Designing a minibinder against a Paenibacillus cupin domain-containing protein

The site on this cupin mixes loops rich in polar and charged groups with strands that expose aromatic and aliphatic side chains. A binder must balance covering nonpolar surface against satisfying the polar groups it buries. Every structure and binding outcome here comes from computation, not experiment.

Target sequence: MTNLEVFSDLSERLDYNLPDLPLYVRKGSLHQFNNYAAVAHWHVDIEFIYVLQGSMNFSVNGTITRLHQDDGLFVNSQRLHYGYSLADQNDCVFLVVVIHPSILGEKTSYIHSYWGEKFGLTMADFLVLTAEVDWQRDTLLSIQKIYQEMHKEHTPLNPLRLASQALSLCATIGIIYNQVLGNLEY

Starting binder: ERERISYELDTSDIEEDDVDPVQYIAVIIQAHASGQDPFDVLPPTTTEGMVRHLRGLSPETLERFAEYLSEQFGIDPDEIRELVREFLDQAE

The predicted pose of the binder on its target:
Amino acid sequence: MTNLEVFSDLSERLDYNLPDLPLYVRKGSLHQFNNYAAVAHWHVDIEFIYVLQGSMNFSVNGTITRLHQDDGLFVNSQRLHYGYSLADQNDCVFLVVVIHPSILGEKTSYIHSYWGEKFGLTMADFLVLTAEVDWQRDTLLSIQKIYQEMHKEHTPLNPLRLASQALSLCATIGIIYNQVLGNLEY
Amino acid sequence: ERERISYELDTSDIEEDDVDPVQYIAVIIQAHASGQDPFDVLPPTTTEGMVRHLRGLSPETLERFAEYLSEQFGIDPDEIRELVREFLDQAE
Repeated sequence: MTNLEVFSDLSERLDYNLPDLPLYVRKGSLHQFNNYAAVAHWHVDIEFIYVLQGSMNFSVNGTITRLHQDDGLFVNSQRLHYGYSLADQNDCVFLVVVIHPSILGEKTSYIHSYWGEKFGLTMADFLVLTAEVDWQRDTLLSIQKIYQEMHKEHTPLNPLRLASQALSLCATIGIIYNQVLGNLEY
Repeated sequence: ERERISYELDTSDIEEDDVDPVQYIAVIIQAHASGQDPFDVLPPTTTEGMVRHLRGLSPETLERFAEYLSEQFGIDPDEIRELVREFLDQAE
């Protein structure tokens, strides 16, 4: 039985961890889904995944990649995605960080008006993140850091630190965007 | 809430390489059952990926998937195949 909730248009129902911070962070595993396959879903939010243990296939808009332990994945806004594994595979345990573009501020602000569209159709559907590339390794560490911060003892500082860390993770959009443009220009 | 639909697909008898196309056909079936046009309700990048995958299916493979999903959704396999073909025709 899956505990993933979607609407009839396959958009996912997201219950953010903290009020007024459009950030969703969780630890999940494929064994929680029927036959180790999550339901296909999408959301406006961008998503980052880190594989803690095991491995899985991950589909984004019909392109499948294999994620291994300590690999990660960036999934762009509004792409249909889900993870799954062969029936004879062991579990895959992973971290998920989902960030809504409203974290960039008001839609009329420069940051949101310029970078908000990068959360969408103008970039690649996904990018596999590996520790072999410096900025990707930093991103993988940031995913883990956000998860750790969400699960520390509650203090008034946690929401501020989480907001800071989420914005820093959003800044990788600029790196990804430039990398896609460079590839296309060649 | 109970009014928001949780969607589940039984994948117990599906091979690893088949998970994507079976999920995409299930999406088409669900949109039709809700009276919705998939191209109106799904993001364009999603429908582009679905078209790419479904266009590559052999008639034999599509029949196998239609039979499998027929039992899950209670819809005639011929109707499922027609829904897929209509979806692909709209993509042109």

All mutations are in the binder. Each mutant is built on and compared with the template, the best design so far.

Changing arginine 4 to glutamate is predicted to destabilize the complex. In the template, this loop arginine lies against the target's Phe7, near the like-charged Arg13. Reversing the charge might seem helpful, but the target's Glu5 is also close and could repel it. The mutant has no reliable docked structure, so the cause is uncertain.

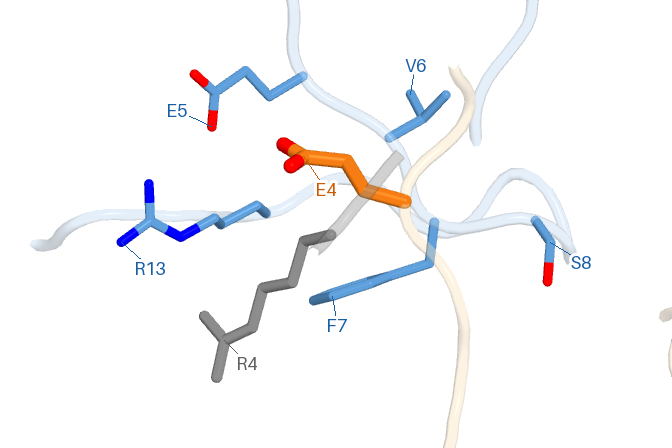
Arginine 4 to glutamate, overlaid on the earlier pose near target Glu5, Phe7 and Arg13, with the old side chain gray, the new one orange and target residues blue. Only one of the repeated predictions is pictured each time, with dashes for its possible hydrogen bonds; the text goes by what most predictions agree on, which may be fewer bonds.

Combining threonine 11 to asparagine, leucine 42 to histidine and arginine 52 to histidine is also predicted to destabilize the complex. The original loop residues at 11 and 42 only graze the target, while Arg52, in the second helix, hydrogen-bonds to the backbone of target Asn61. Histidine may be too short for that bond, but no dependable pose confirms it.

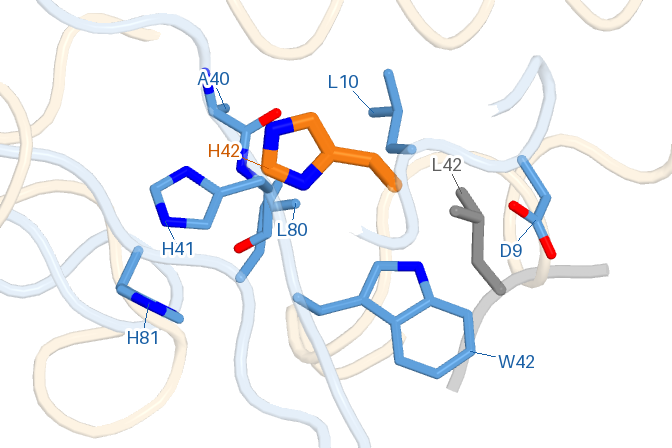
Leucine 42 to histidine, overlaid on the earlier pose near target Asp9 and Trp42.

Glutamate 1 to aspartate leaves predicted stability about the same. This terminal residue has no lasting target contact and keeps its charge, though the mutant's placement is uncertain.

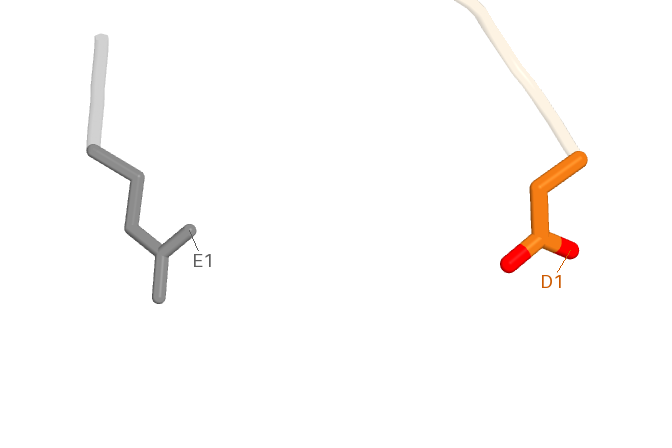
Glutamate 1 to aspartate, overlaid on the earlier pose, with no target residue close enough to draw.

Together, threonine 11 to isoleucine and aspartate 20 to valine are predicted to stabilize the complex greatly. Where threonine brushed the target's Asn35 and Ala37, isoleucine nestles against Ala37, Tyr84 and Leu86. In the first helix, valine gives up aspartate's hydrogen bonds to target Ser59 and Tyr82 and rests on Gly62 and Ile64. Covering nonpolar surface without burying a charge plausibly outweighs those bonds, though neither mutation can be credited alone. This mutant becomes the template.

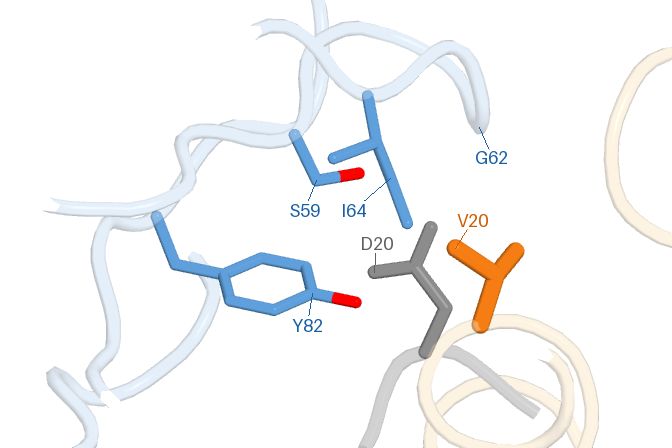
Aspartate 20 to valine, with target Ser59, Gly62, Ile64 and Tyr82.

A large predicted destabilization follows from proline 43 to valine. The loop proline sits against the target's Trp42 and Gln78, and the mutant cannot be docked with confidence. Valine's branching may suit this loop poorly, but no contacts are available to test that idea.

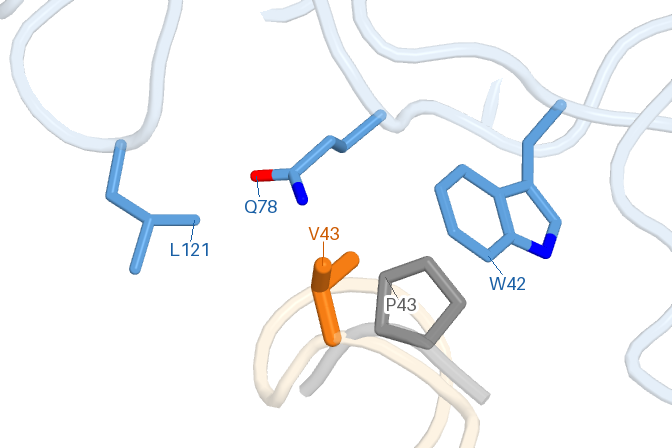
Proline 43 to valine, with target Trp42, Gln78 and Leu121.

Arginine 4 to leucine, alanine 31 to leucine and glycine 49 to alanine are jointly predicted to stabilize the complex. Leu4 lies along the target's Glu5, Phe7 and Arg13, sacrificing a salt bridge to Glu5 but removing the like-charge pairing with Arg13. Leu31 reaches from the first helix to target Asp9 and Leu10, where alanine made no steady contact. Ala49 presses on target Asn61, which glycine hardly met, and binder Tyr24, Thr45 and Thr46 gain hydrogen bonds to that asparagine. The benefit probably reflects closer packing, and all three mutations carry forward.

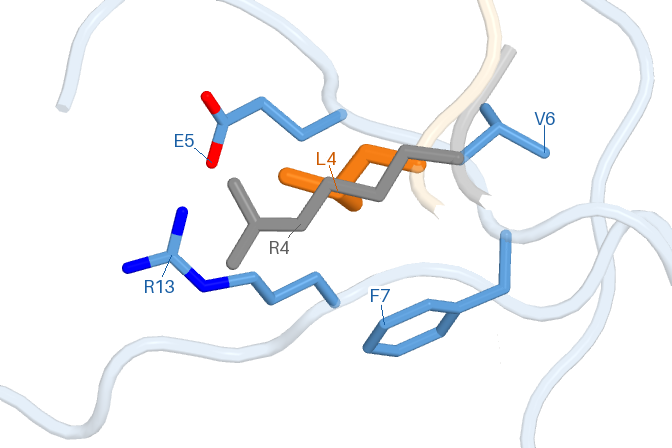
Arginine 4 to leucine, with target Glu5, Val6, Phe7 and Arg13.

Leucine 31 to phenylalanine with leucine 42 to aspartate is predicted to destabilize the complex severely. Both leucines border the target's Asp9 and Leu10, Leu42 only loosely. The ring could crowd that spot, or the new carboxylate could repel Asp9; without a trustworthy pose, both remain guesses.

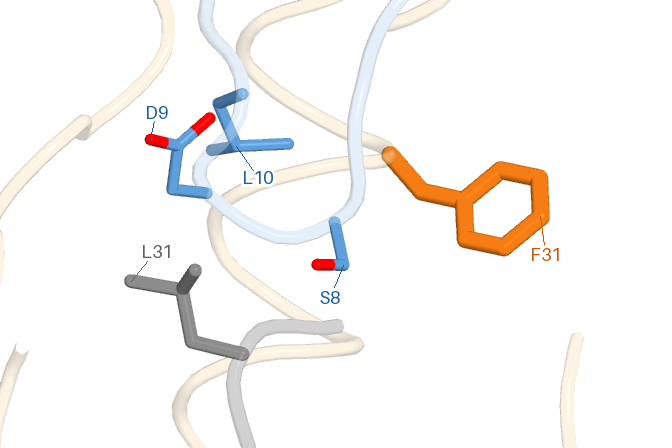
Leucine 31 to phenylalanine, overlaid on the earlier pose near target Ser8, Asp9 and Leu10.

Predicted stability hardly moves with glutamate 3 to arginine and leucine 4 to valine. Residue 3 bonds to target Ser8 backbone to backbone, which likely explains why it tolerates a charge reversal. Valine keeps the target's Glu5 and Phe7 but no longer reaches Arg13. The template stays.

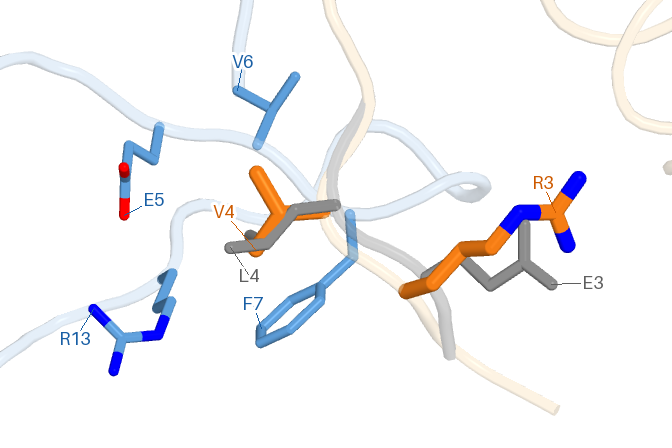
Leucine 4 to valine and glutamate 3 to arginine, with target Glu5, Phe7 and Arg13.

Valine 20 to histidine, on its own, is predicted to destabilize the complex sharply. Histidine still touches the target's Gly62 and Ile64. Elsewhere, binder Thr46 loses its hydrogen bond to the backbone of target Leu80, while binder Asp10 and Gln23 gain hydrogen bonds. The contacts alone do not explain so large a loss; a bulkier, polar ring may simply fit this snug spot badly.

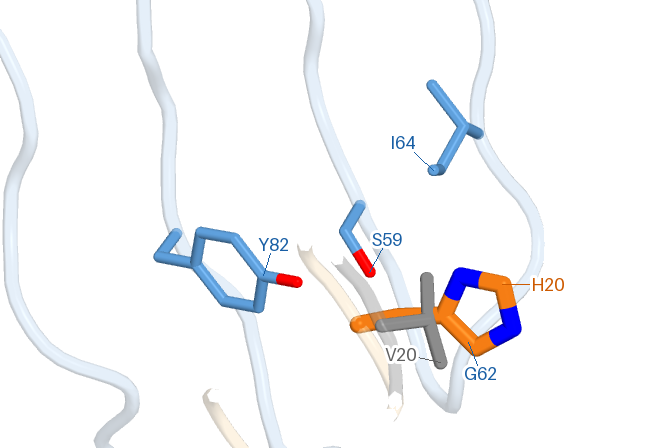
Valine 20 to histidine, with target Ser59, Gly62, Ile64 and Tyr82.

The mutant carrying valine 19 to isoleucine, serine 34 to glutamine and threonine 45 to glutamine is predicted to be much less stable in complex. In the first helix, Ile19 keeps target Tyr84 but loses Leu86, and Gln34 leans more firmly on target Ser8. In the second, Gln45 holds target Asn61 through its backbone and reaches the backbone of Gly120. Binder Thr46 again loses its bond to target Leu80, suggesting that the helices sit less well.

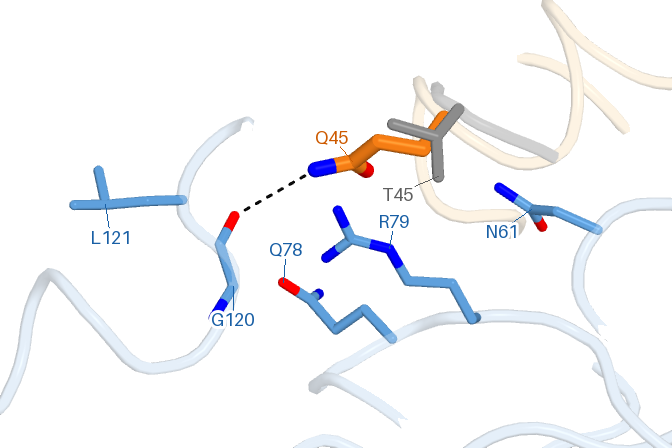
Threonine 45 to glutamine, with target Asn61, Gln78 and Gly120.

Glutamate 8 to tyrosine, valine 19 to tyrosine and valine 20 to methionine together are predicted to destabilize the complex strongly. Tyr8, on the binder's strand, forfeits a hydrogen bond to target Asn34. Tyr19 adds contact with target Tyr82, but Met20 loses Ile64, and binder Ile11 slips off target Tyr84. The larger side chains may prop the helix away from the surface.

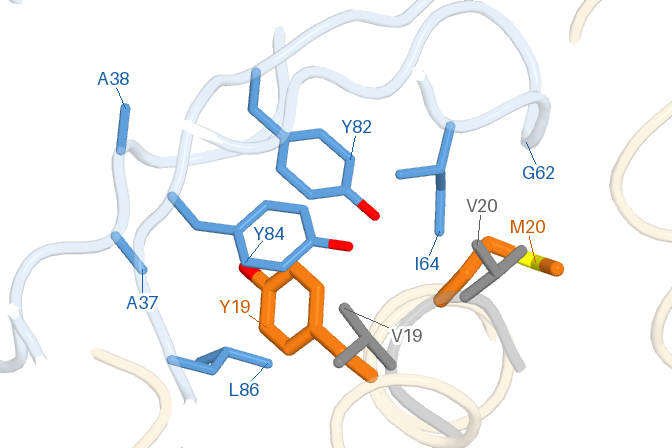
Valine 19 to tyrosine and valine 20 to methionine, with target Gly62, Ile64, Tyr82, Tyr84 and Leu86.

Heavy destabilization is also predicted for leucine 4 to tyrosine, isoleucine 5 to tryptophan and valine 20 to histidine. Tyr4 adds a hydrogen bond to target Arg13. Trp5 keeps the strand's backbone pairing with target Val6 but loses its packing against Val6 and Phe7, and binder Tyr7 leaves target Leu10 and Val39. His20 touches only target Gly62. Since that histidine is very costly alone, the aromatics cannot be judged separately.

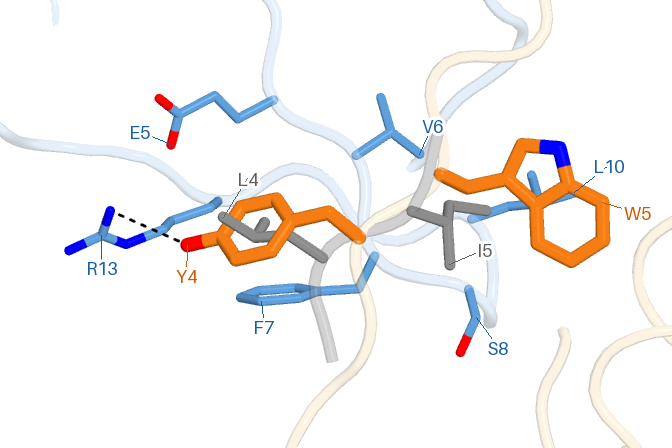
Leucine 4 to tyrosine and isoleucine 5 to tryptophan, with target Val6, Phe7, Ser8 and Arg13.

Serine 34 to aspartate makes no appreciable difference to predicted stability. Aspartate sits closer against target Ser8 than serine does, apparently to little benefit, and is not kept.

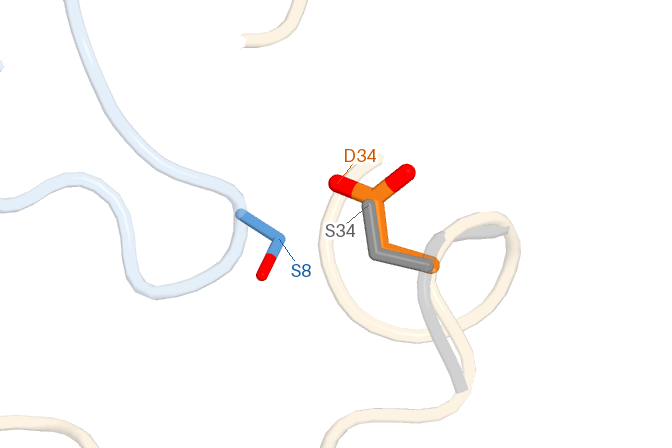
Serine 34 to aspartate, with target Ser8.

With isoleucine 11 to methionine, the complex is predicted to be about as stable as before. Methionine retains the target's Tyr84 while losing Ala37 and Leu86, so covering the tyrosine may be what counts. Isoleucine stays in the template.

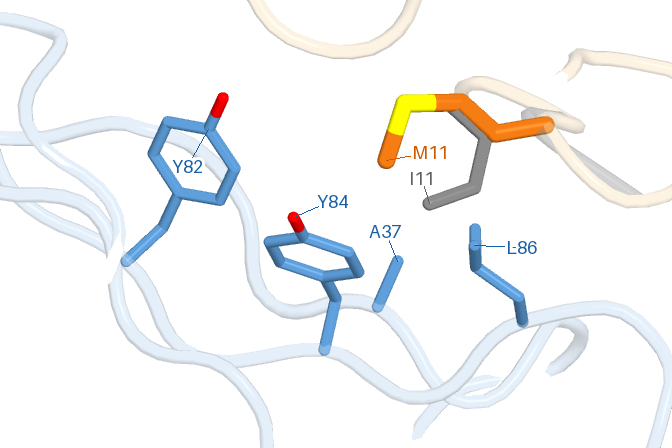
Isoleucine 11 to methionine, with target Ala37, Tyr84 and Leu86.

Leucine 4 to tryptophan, glutamate 8 to histidine and glutamine 36 to tyrosine are predicted to destabilize the complex as a set. The rings add contacts with the target's Val6, Val39 and Asp9, respectively. However, His8 drops the hydrogen bond to target Asn34, Tyr36 drops that to Ser8, and binder Ile5 and Tyr7 lose packing. Added bulk seems to loosen the strand.

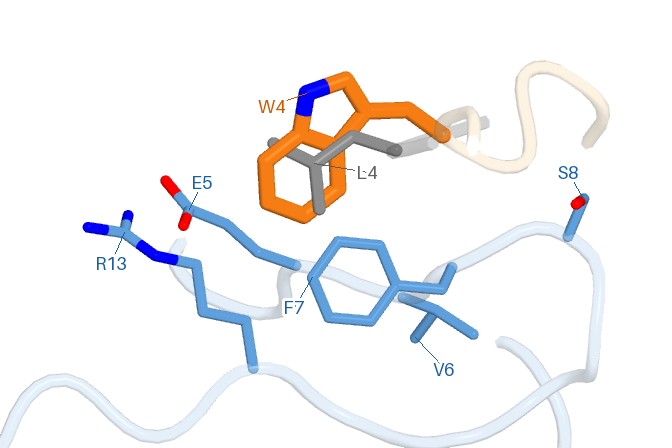
Leucine 4 to tryptophan, with target Glu5, Val6, Phe7 and Arg13.

Proline 43 to histidine is predicted to stabilize the complex. Histidine stays against target Gln78 but leaves Trp42. Farther off, binder Tyr7 gains packing on target Val6, and binder Asp10 and Ser12 engage target Asn35, while some other contacts lapse. A polar ring may suit the glutamine better than proline or valine does, though the contacts do not settle the reason. This mutation is kept.

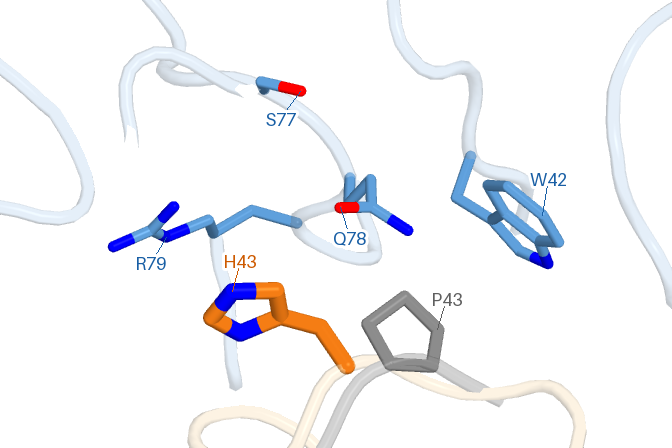
Proline 43 to histidine, with target Trp42, Ser77, Gln78 and Arg79.

That mutant is the best design overall, carrying Leu4, Ile11, Val20, Leu31, His43 and Ala49. Its complex is predicted to be far more stable than the starting one, and its interface is modelled with confidence.

Final binder: ERELISYELDISDIEEDDVVPVQYIAVIIQLHASGQDPFDVLHPTTTEAMVRHLRGLSPETLERFAEYLSEQFGIDPDEIRELVREFLDQAE

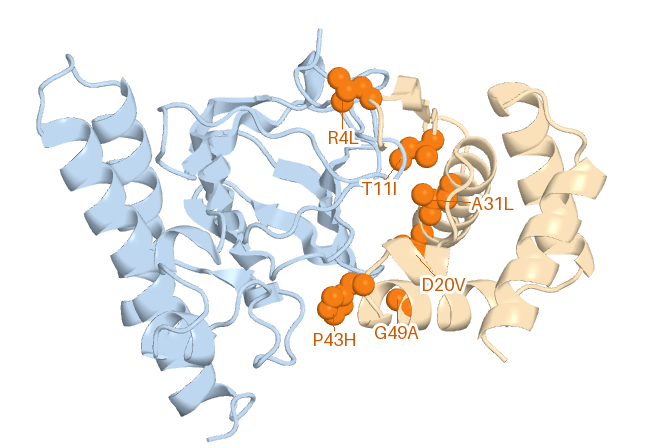
The final complex, with the target pale blue, the binder pale orange and side chains that differ from the start as orange spheres.

The predictions favor modest aliphatic side chains on this target's nonpolar patches: isoleucine or methionine at binder position 11 over target Tyr84, valine at 19 beside it, and valine at 20 against target Gly62 and Ile64. Along the target's N-terminal stretch, they favor leucine or valine at binder position 4, leucine at 31, and a strand whose Ile5 and Tyr7 stay closely packed. Near target Gln78, they prefer histidine at 43. Binder Tyr24, Thr45 and Thr46 supply hydrogen bonds around target Asn61, with the small Ala49 alongside, while binder positions 1, 3 and 34 appear tolerant.

The clearest things to avoid, each tested alone, are histidine at 20, valine at 43 and glutamate at 4. Every combination that introduces large aromatics is also disfavored, although individual blame is uncertain. In these models, an added contact is worth little if the rest of the interface loosens to make room for it.